Designing a helical minibinder for an HPt domain-containing protein

The site on this HPt domain-containing protein poses a mixed chemical problem. Its helices expose leucine, valine, phenylalanine and methionine side chains among acids, bases and small polar groups. A binder has to cover the greasy surface while offering partners to any polar groups it takes out of water.

Target sequence: MSISGSSAGDGSANGVCLPASGDPEDEQQDDSRETVLDLSVLRELEEELGGSGVAHNFARDYISIWEKRFRYLERSVEDNDPDAAMDAALSLKNSALMVGATRLAKLAIEVQRLVKCGDLAGVQQLLPAVARAGALTVRELKLGYLPPDS

Starting binder, 90 residues: MIKKELKKLKLLFIVIFRRILNQHEKRAEKLLKKLKKIKKDDEGDDDLKELIEEIEEFYRDFKNAIENEEELFELQIERLREEMRKEEKQ

Co-folded model of the target and the binder:
């Protein structure tokens, strides 16, 4: 029948809002194929700054704030608050792009899409993958980018 | 010493802000193109409503990007202040 596509949550047939297949096998989104951390982003920052000290601090500050940003997303989903969820997704995306956390950025973009479609249940299902990508980003920054013993 | 670190912090801000602008430049150009199209008044209400939503999404994303970096920049400033205190004790 004609679904005018005009009601709240009507992104089901329009555009890219197709989380409707929400079956378990669709969770097989293979995030492991995305690079966790693209170090060229921080290396280019070092080149533009003429040194590494400020760039290292930038990465340390990202690490120190990452959990706060993830918990904001987590709470927004628990509270069923799509406006807060959108802000949280944008914060995760924009900060991830600035350090080269490519896998996390891609997941945050998917969270944005789900929030825009009104699918907070889909966001909740994605939270473990977001948490895992963020934890891997932090680990790779600490072990692969930052000098030991800050 | 302190002037060198302040210069590096200024450069960090400029680089980061330039990256935010570059990330949003294509979206801004698309919005300008849509605004020029609406000047004719022949677009109908649905086109205007969609454009308003896209402008709001752009502004929200752009504002978020800036606010995220302001938070990190303040941490860098505080680090510089702590270095200044250590040098004064020397």
């Amino acid at each position: 029948m004609s679904i005018s596509g005009s009601s709240a949550g009507d992104g089901s047939a329009n555009g890219v809002c197709l989380p409707a297949s929400g079956d378990p096998e669709d969770e097989q989104q293979d995030d492991s194929r995305e690079t966790v951390l693209d170090l060229s982003v921080l290396r280019e920052l070092e080149e533009e700054l003429g040194g590494s000290g400020v760039a290292h601090n930038f990465a340390r500050d990202y690490i120190s704030i990452w959990e706060k940003r993830f918990r904001y997303l987590e709470r927004s989903v628990e509270d069923n608050d799509p406006d807060a969820a959108m802000d949280a997704a944008l914060s995760l995306k924009n900060s991830a792009l600035m350090v080269g956390a490519t896998r996390l950025a891609k997941l945050a973009i998917e969270v944005q899409r789900l929030v825009k479609c009104g699918d907070l249940a889909g966001v909740q299902q994605l939270l473990p993958a977001v948490a895992r990508a963020g934890a891997l980003t932090v680990r790779e920054l600490k072990l692969g980018y930052l000098p030991p013993d800050s | 010493m302190i002037k060198k670190e302040l210069k590096k912090l200024k450069l960090l801000f400029i680089v980061i802000f330039r990256r935010i602008l570059n990330q949003h430049e294509k979206r801004a150009e698309k919005l300008l193109k849509k605004l020029k199209k609406i000047k004719k008044d022949d677009e109908g209400d649905d086109d205007l409503k969609e454009l308003i939503e896209e402008i709001e999404e752009f502004y929200r994303d752009f504002k978020n990007a800036i606010e995220n970096e302001e938070e990190l920049f303040e941490l860098q400033i505080e680090r510089l202040r702590e270095e200044m205190r250590k040098e004064e004790k020397q």

Initially, binder helix 1 lies across target L45, L49, V54 and F58, while helix 2 runs from target K116 and D87 toward I65 and D61. All structures and outcomes here are computed predictions, with no experimental test behind them. Each round edits the current lead, the best design so far, and is compared with it.

1. L32I/K40E/E57D/L75M scores below the starting design. Binder positions 32 and 40 have no stable contact either way, D57 keeps the salt bridge to target K116, and M75 rests against target D61 and I65 as leucine did. Elsewhere, binder N68 trades a hydrogen bond to target S91 for one to R69, and target F58 loses binder E69 but gains L12. No single edit can be blamed, and none is kept.

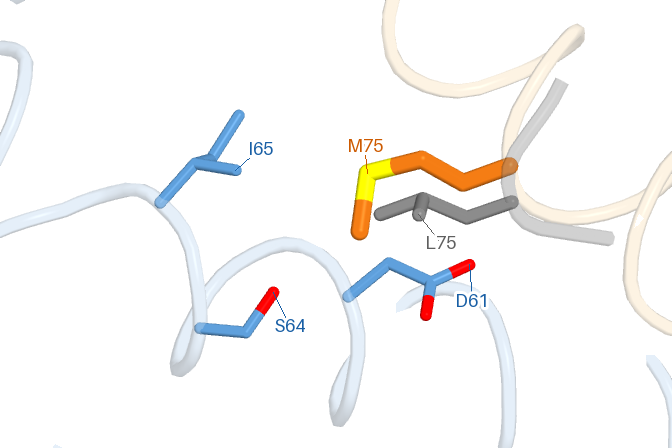
Binder L75M beside target D61, S64 and I65, with the old side chain gray, the new one orange and target residues blue. Dashes in these pictures mark polar contacts in a single prediction; only those that persist from model to model count as bonds in the text.

2. R60F is strongly disfavored by the calculation. The binder's arginine forms a salt bridge with target D87, hydrogen-bonds to the backbone of D83 and lies along M86 and L90. With phenylalanine, the binder cannot be placed reliably. A ring could cover the nonpolar residues, but it has no charge or hydrogen-bond donor, which probably explains the loss.

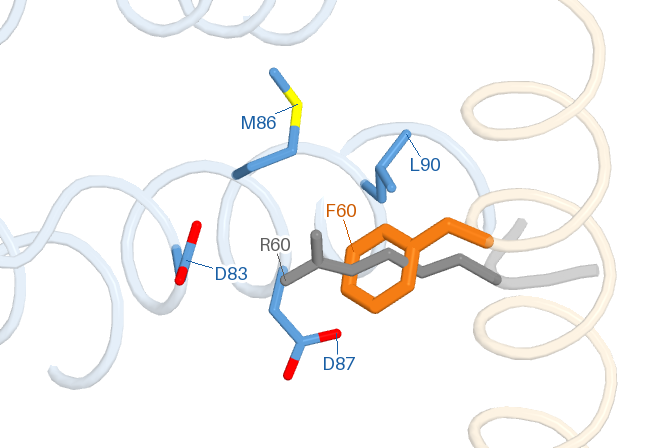
Binder R60F with target D83, M86, D87 and L90.

3. The predicted effect of K8L is negative. Both side chains touch target V54, so the contacts do not explain the drop. Lysine's charge may suit this generally acidic target better than added grease.

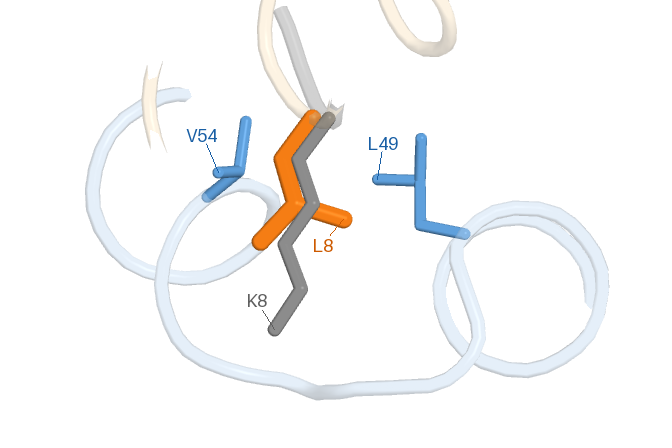
Binder K8L near target L49 and V54.

4. E71G scores about level with the current lead and is not adopted. Glycine gives up salt bridges to target K68 and R69 and packing against I65. Binder N68 also stops packing against target R69, while binder L12 gains target F58. The bridges may contribute little overall, as is common when charges can be hydrated instead.

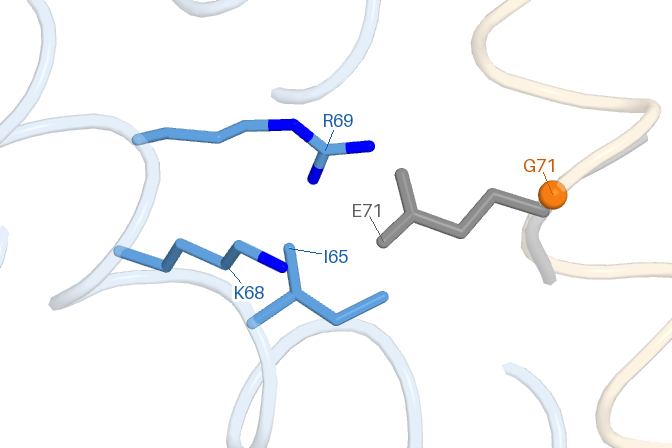
Binder E71G with target I65, K68 and R69.

5. R18W/I20N/E57D/L72R scores far below the current lead. No trustworthy complex emerges. Previously, binder R18 paired with target E48, I20 touched target M98, E57 paired with target K116, and L72 sat against target F58, D61 and I65. Putting polar or charged groups at two hydrophobic contacts is a plausible cause, though no edit is isolated.

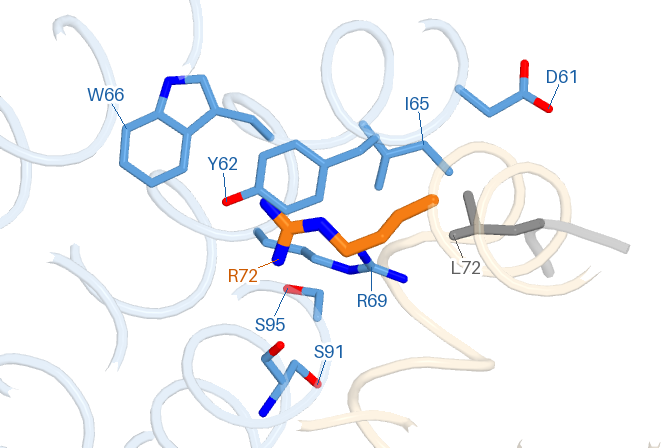
Binder L72R, laid onto the earlier design's pose, near target D61, Y62, I65 and R69.

6. With I16L, the binder is predicted to bind more weakly. Isoleucine reaches target F58 and M98, whereas leucine reaches only F58. Among other shifts, binder E69 leaves target F58 and binder N68 loses a hydrogen bond to target S91. Since the two residues are isomers, the difference likely comes from where the side chain branches.

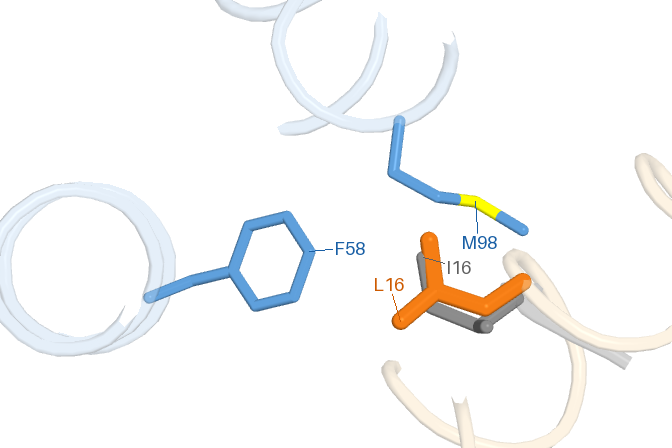
Binder I16L beside target F58 and M98.

7. R60T has a large negative predicted effect, and the binding geometry becomes uncertain. Threonine can hydrogen-bond, but it is neutral and probably too short to span target M86 and L90 and reach D83 and D87. Together with round 2, this suggests that the position needs arginine's combination of length and charge.

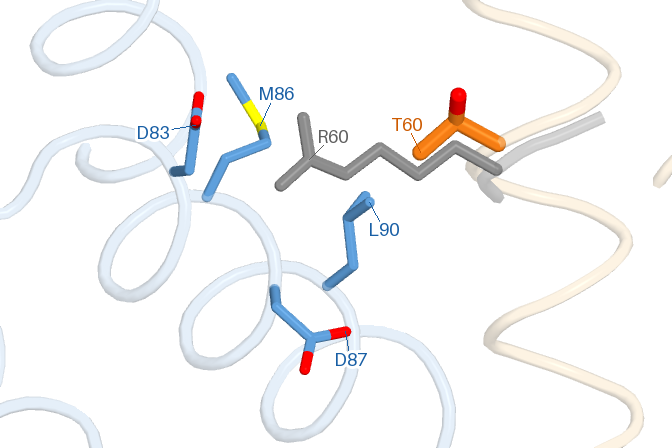
Binder R60T with target D83, M86, D87 and L90.

8. I16N/E57D/N68V/E69N leaves the prediction essentially unchanged. Binder N16 only grazes target F58 and loses M98, while D57 still pairs with target K116. Binder V68 replaces asparagine's hydrogen bonds to target S91 and contact with R69 by packing against S91, N94, S95 and M98. Binder position 69 switches from target F58 to M98. Gains at 68 may offset losses at 16, but the starting design stays the lead.

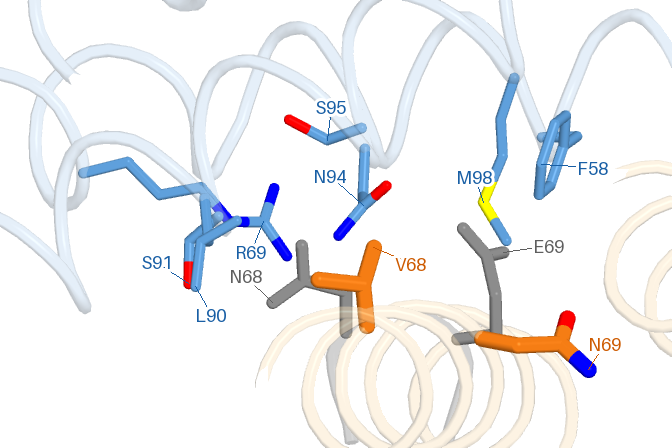
Binder N68V/E69N among target F58, R69, S91, N94, S95 and M98.

9. The calculation heavily disfavors N68W. Asparagine fits against target R69 and S91, whereas the tryptophan variant finds no convincing placement. Valine was accommodated in round 8, so the likely trouble is the bulk of the indole ring where the helices approach closely.

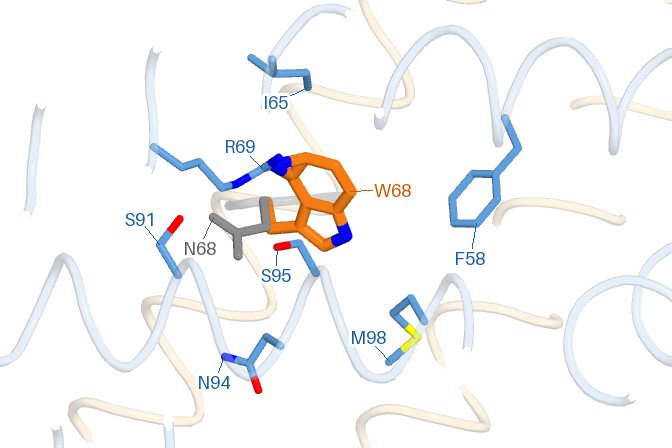
Binder N68W with target F58, I65, R69, S91 and M98.

10. L11I/V15K/R60V/Q76S is predicted to bind far more weakly, with no dependable docking arrangement. In the lead, binder L11 and V15 cover target L49, L45 and E48, and binder Q76 hydrogen-bonds to the backbone of target V54. Losing binder R60 and its bridge to target D87 could suffice, judging by rounds 2 and 7, although the other edits may contribute.

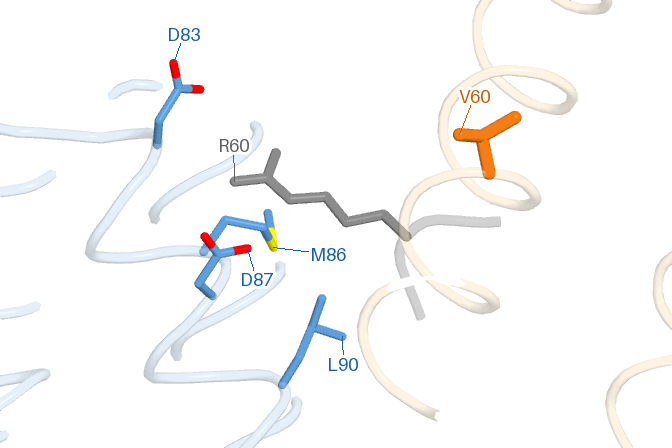
Binder R60V, laid onto the earlier design's pose, beside target D83, M86, D87 and L90.

11. E54D scores above the starting design and becomes the current lead. The edit shortens an acidic side chain on binder helix 2 by one methylene. Neither version makes a lasting contact with the target, so the contacts leave this gain unexplained.

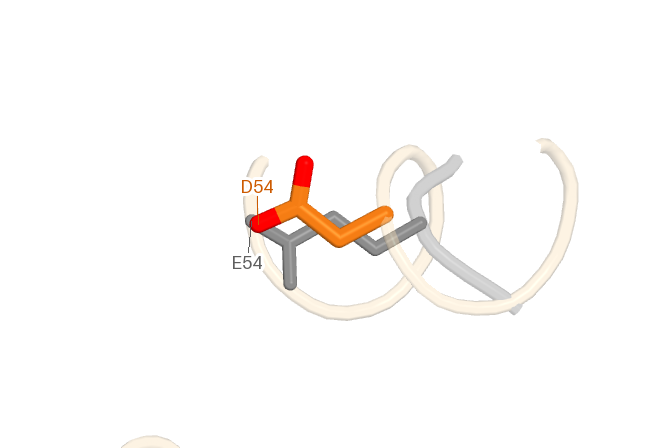
Binder E54D, with no target residue close enough to be drawn.

12. L72F is disfavored relative to the new lead. The ring keeps leucine's contacts with target F58, D61 and I65 and adds Y62 and R69. Meanwhile binder I16 loses target M98, Q76 exchanges contact with target N57 for a hydrogen bond to target D61, and binder K8 gains target V54. The larger residue touches more of the target but may disturb the surrounding fit.

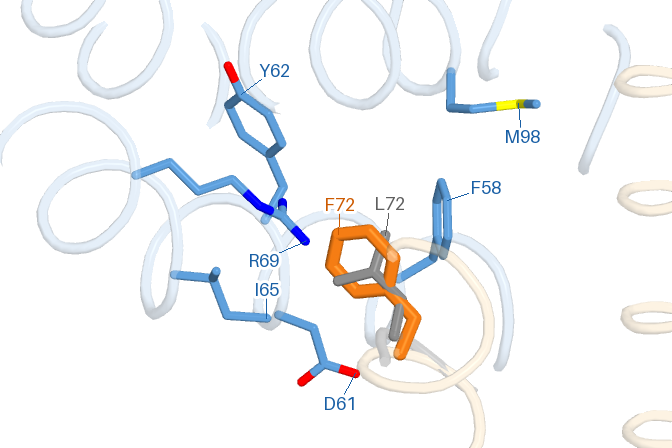
Binder L72F among target F58, D61, Y62, I65 and R69.

13. For L11M/I20W/E71Q/L75N, the predicted effect is strongly negative, and the complex cannot be modelled with confidence. Binder E71's bridges to target K68 and R69 looked dispensable in round 4, so suspicion falls elsewhere. Asparagine replaces a leucine lying against target D61 and I65, tryptophan adds bulk where isoleucine just brushed target M98, and methionine alters the partner of target L49. Their effects cannot be separated.

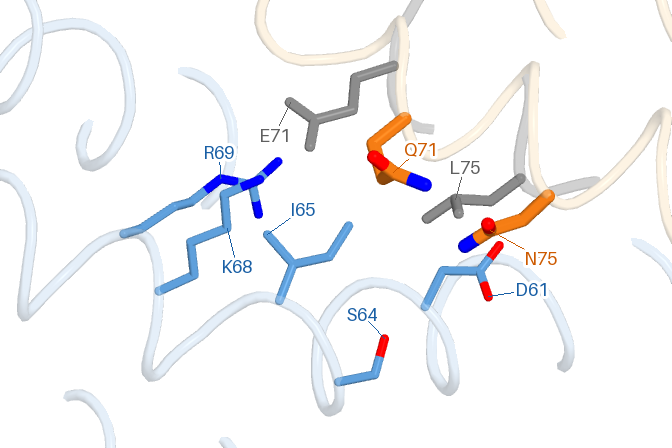
Binder E71Q/L75N near target D61, S64, I65, K68 and R69.

14. K34R/E50I/N68V/L75M is predicted to bind more tightly, and all four edits join E54D in the current lead. Binder positions 34 and 50 remain without stable contacts, and M75 retains target D61 and I65. Binder N68, which touched only target R69 in the previous lead, becomes a valine nestled against target S91, S95 and M98. Binder R60 gains a salt bridge to target D83 and K8 a hydrogen bond to the backbone of target G50, although binder R27 approaches the like-charged target K93. Valine's compact packing is an attractive explanation, but that edit is never tested alone.

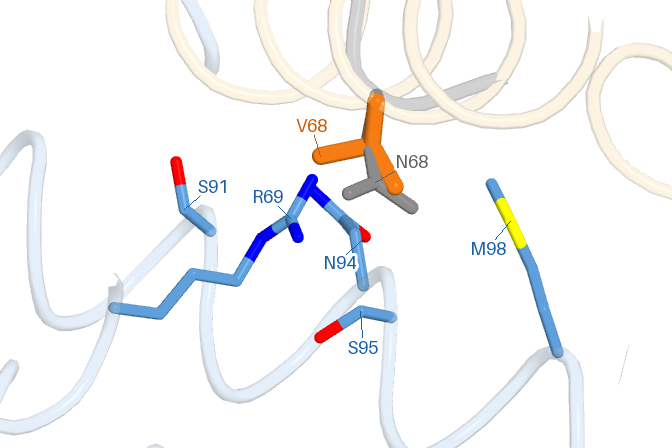
Binder N68V with target R69, S91, N94, S95 and M98.

15. V15N/D54I/E57V/V68F scores far below the current lead and yields no credible bound structure. The edits remove two binder acids near target K116, including its salt-bridge partner E57, and put a polar amide where valine covered target L45 and E48. Phenylalanine at binder position 68 may also crowd target S91, S95 and M98, which would agree with round 9.

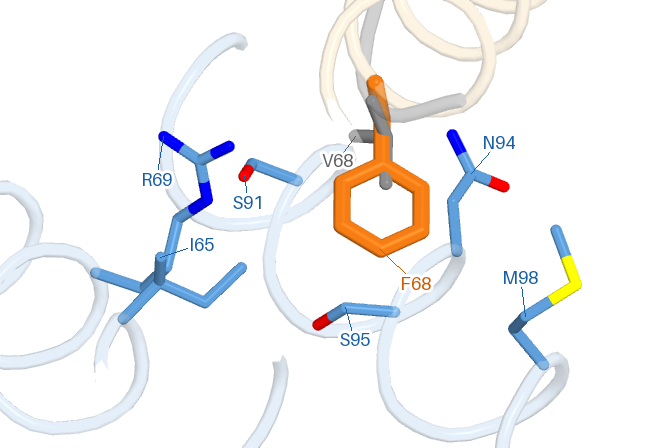
Binder V68F beside target R69, S91, N94, S95 and M98.

16. V15Q/E56R/E57L/D61Y is sharply disfavored by the calculation. Binder Q15 keeps target E48 but loses L45, L57 cannot form the bridge to target K116, and binder position 56 makes no stable contact either way. Binder Y61 still touches target L90 and finds a hydrogen bond to Q112, but forfeits aspartate's salt bridge to target K93 and hydrogen bond to N94. Binder R60 also slips off target L90. The lost charge pairs and packing probably share the blame.

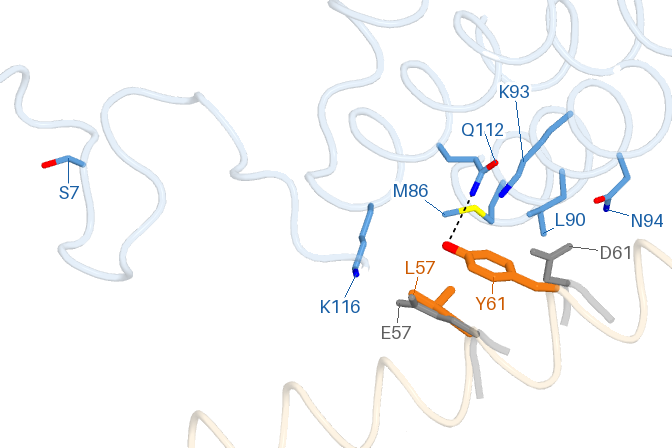
Binder E57L/D61Y with target L90, K93, N94, Q112 and K116.

The best design overall comes from round 14 and carries K34R/E50I/E54D/N68V/L75M. It scores far above the start, and its interface is predicted with confidence.

Final binder: MIKKELKKLKLLFIVIFRRILNQHEKRAEKLLKRLKKIKKDDEGDDDLKILIEDIEEFYRDFKNAIEVEEELFEMQIERLREEMRKEEKQ

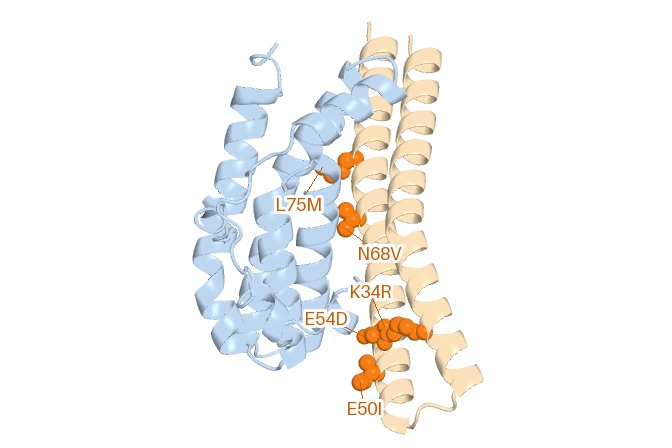
The whole final complex, with the target pale blue, the binder pale orange and side chains that differ from the start as orange spheres.

For this target, the predictions favor aliphatic side chains at binder positions 11, 12, 15, 16 and 20, covering target L45, L49, V54, F58 and M98. Isoleucine is preferred to leucine at binder position 16, and lysine to leucine at 8. On helix 2, the clearest preference is arginine at 60, facing target D83 and D87. Around it, binder acids at 57 and 61 meet target K116 and K93, and binder N64 hydrogen-bonds to target S91 and N94, though these are not tested individually. Aspartate is favored at binder position 54 for reasons the contacts do not reveal.

Further along, the favored binder has a compact valine at 68, leucine at 72 and a nonpolar residue at 75, while the salt bridges at 71 appear optional. The predictions argue against replacing binder R60 or putting aromatic bulk at 68 or 72. Less directly, they also argue against stripping the acids that face target K93 and K116, or making the hydrophobic contacts polar.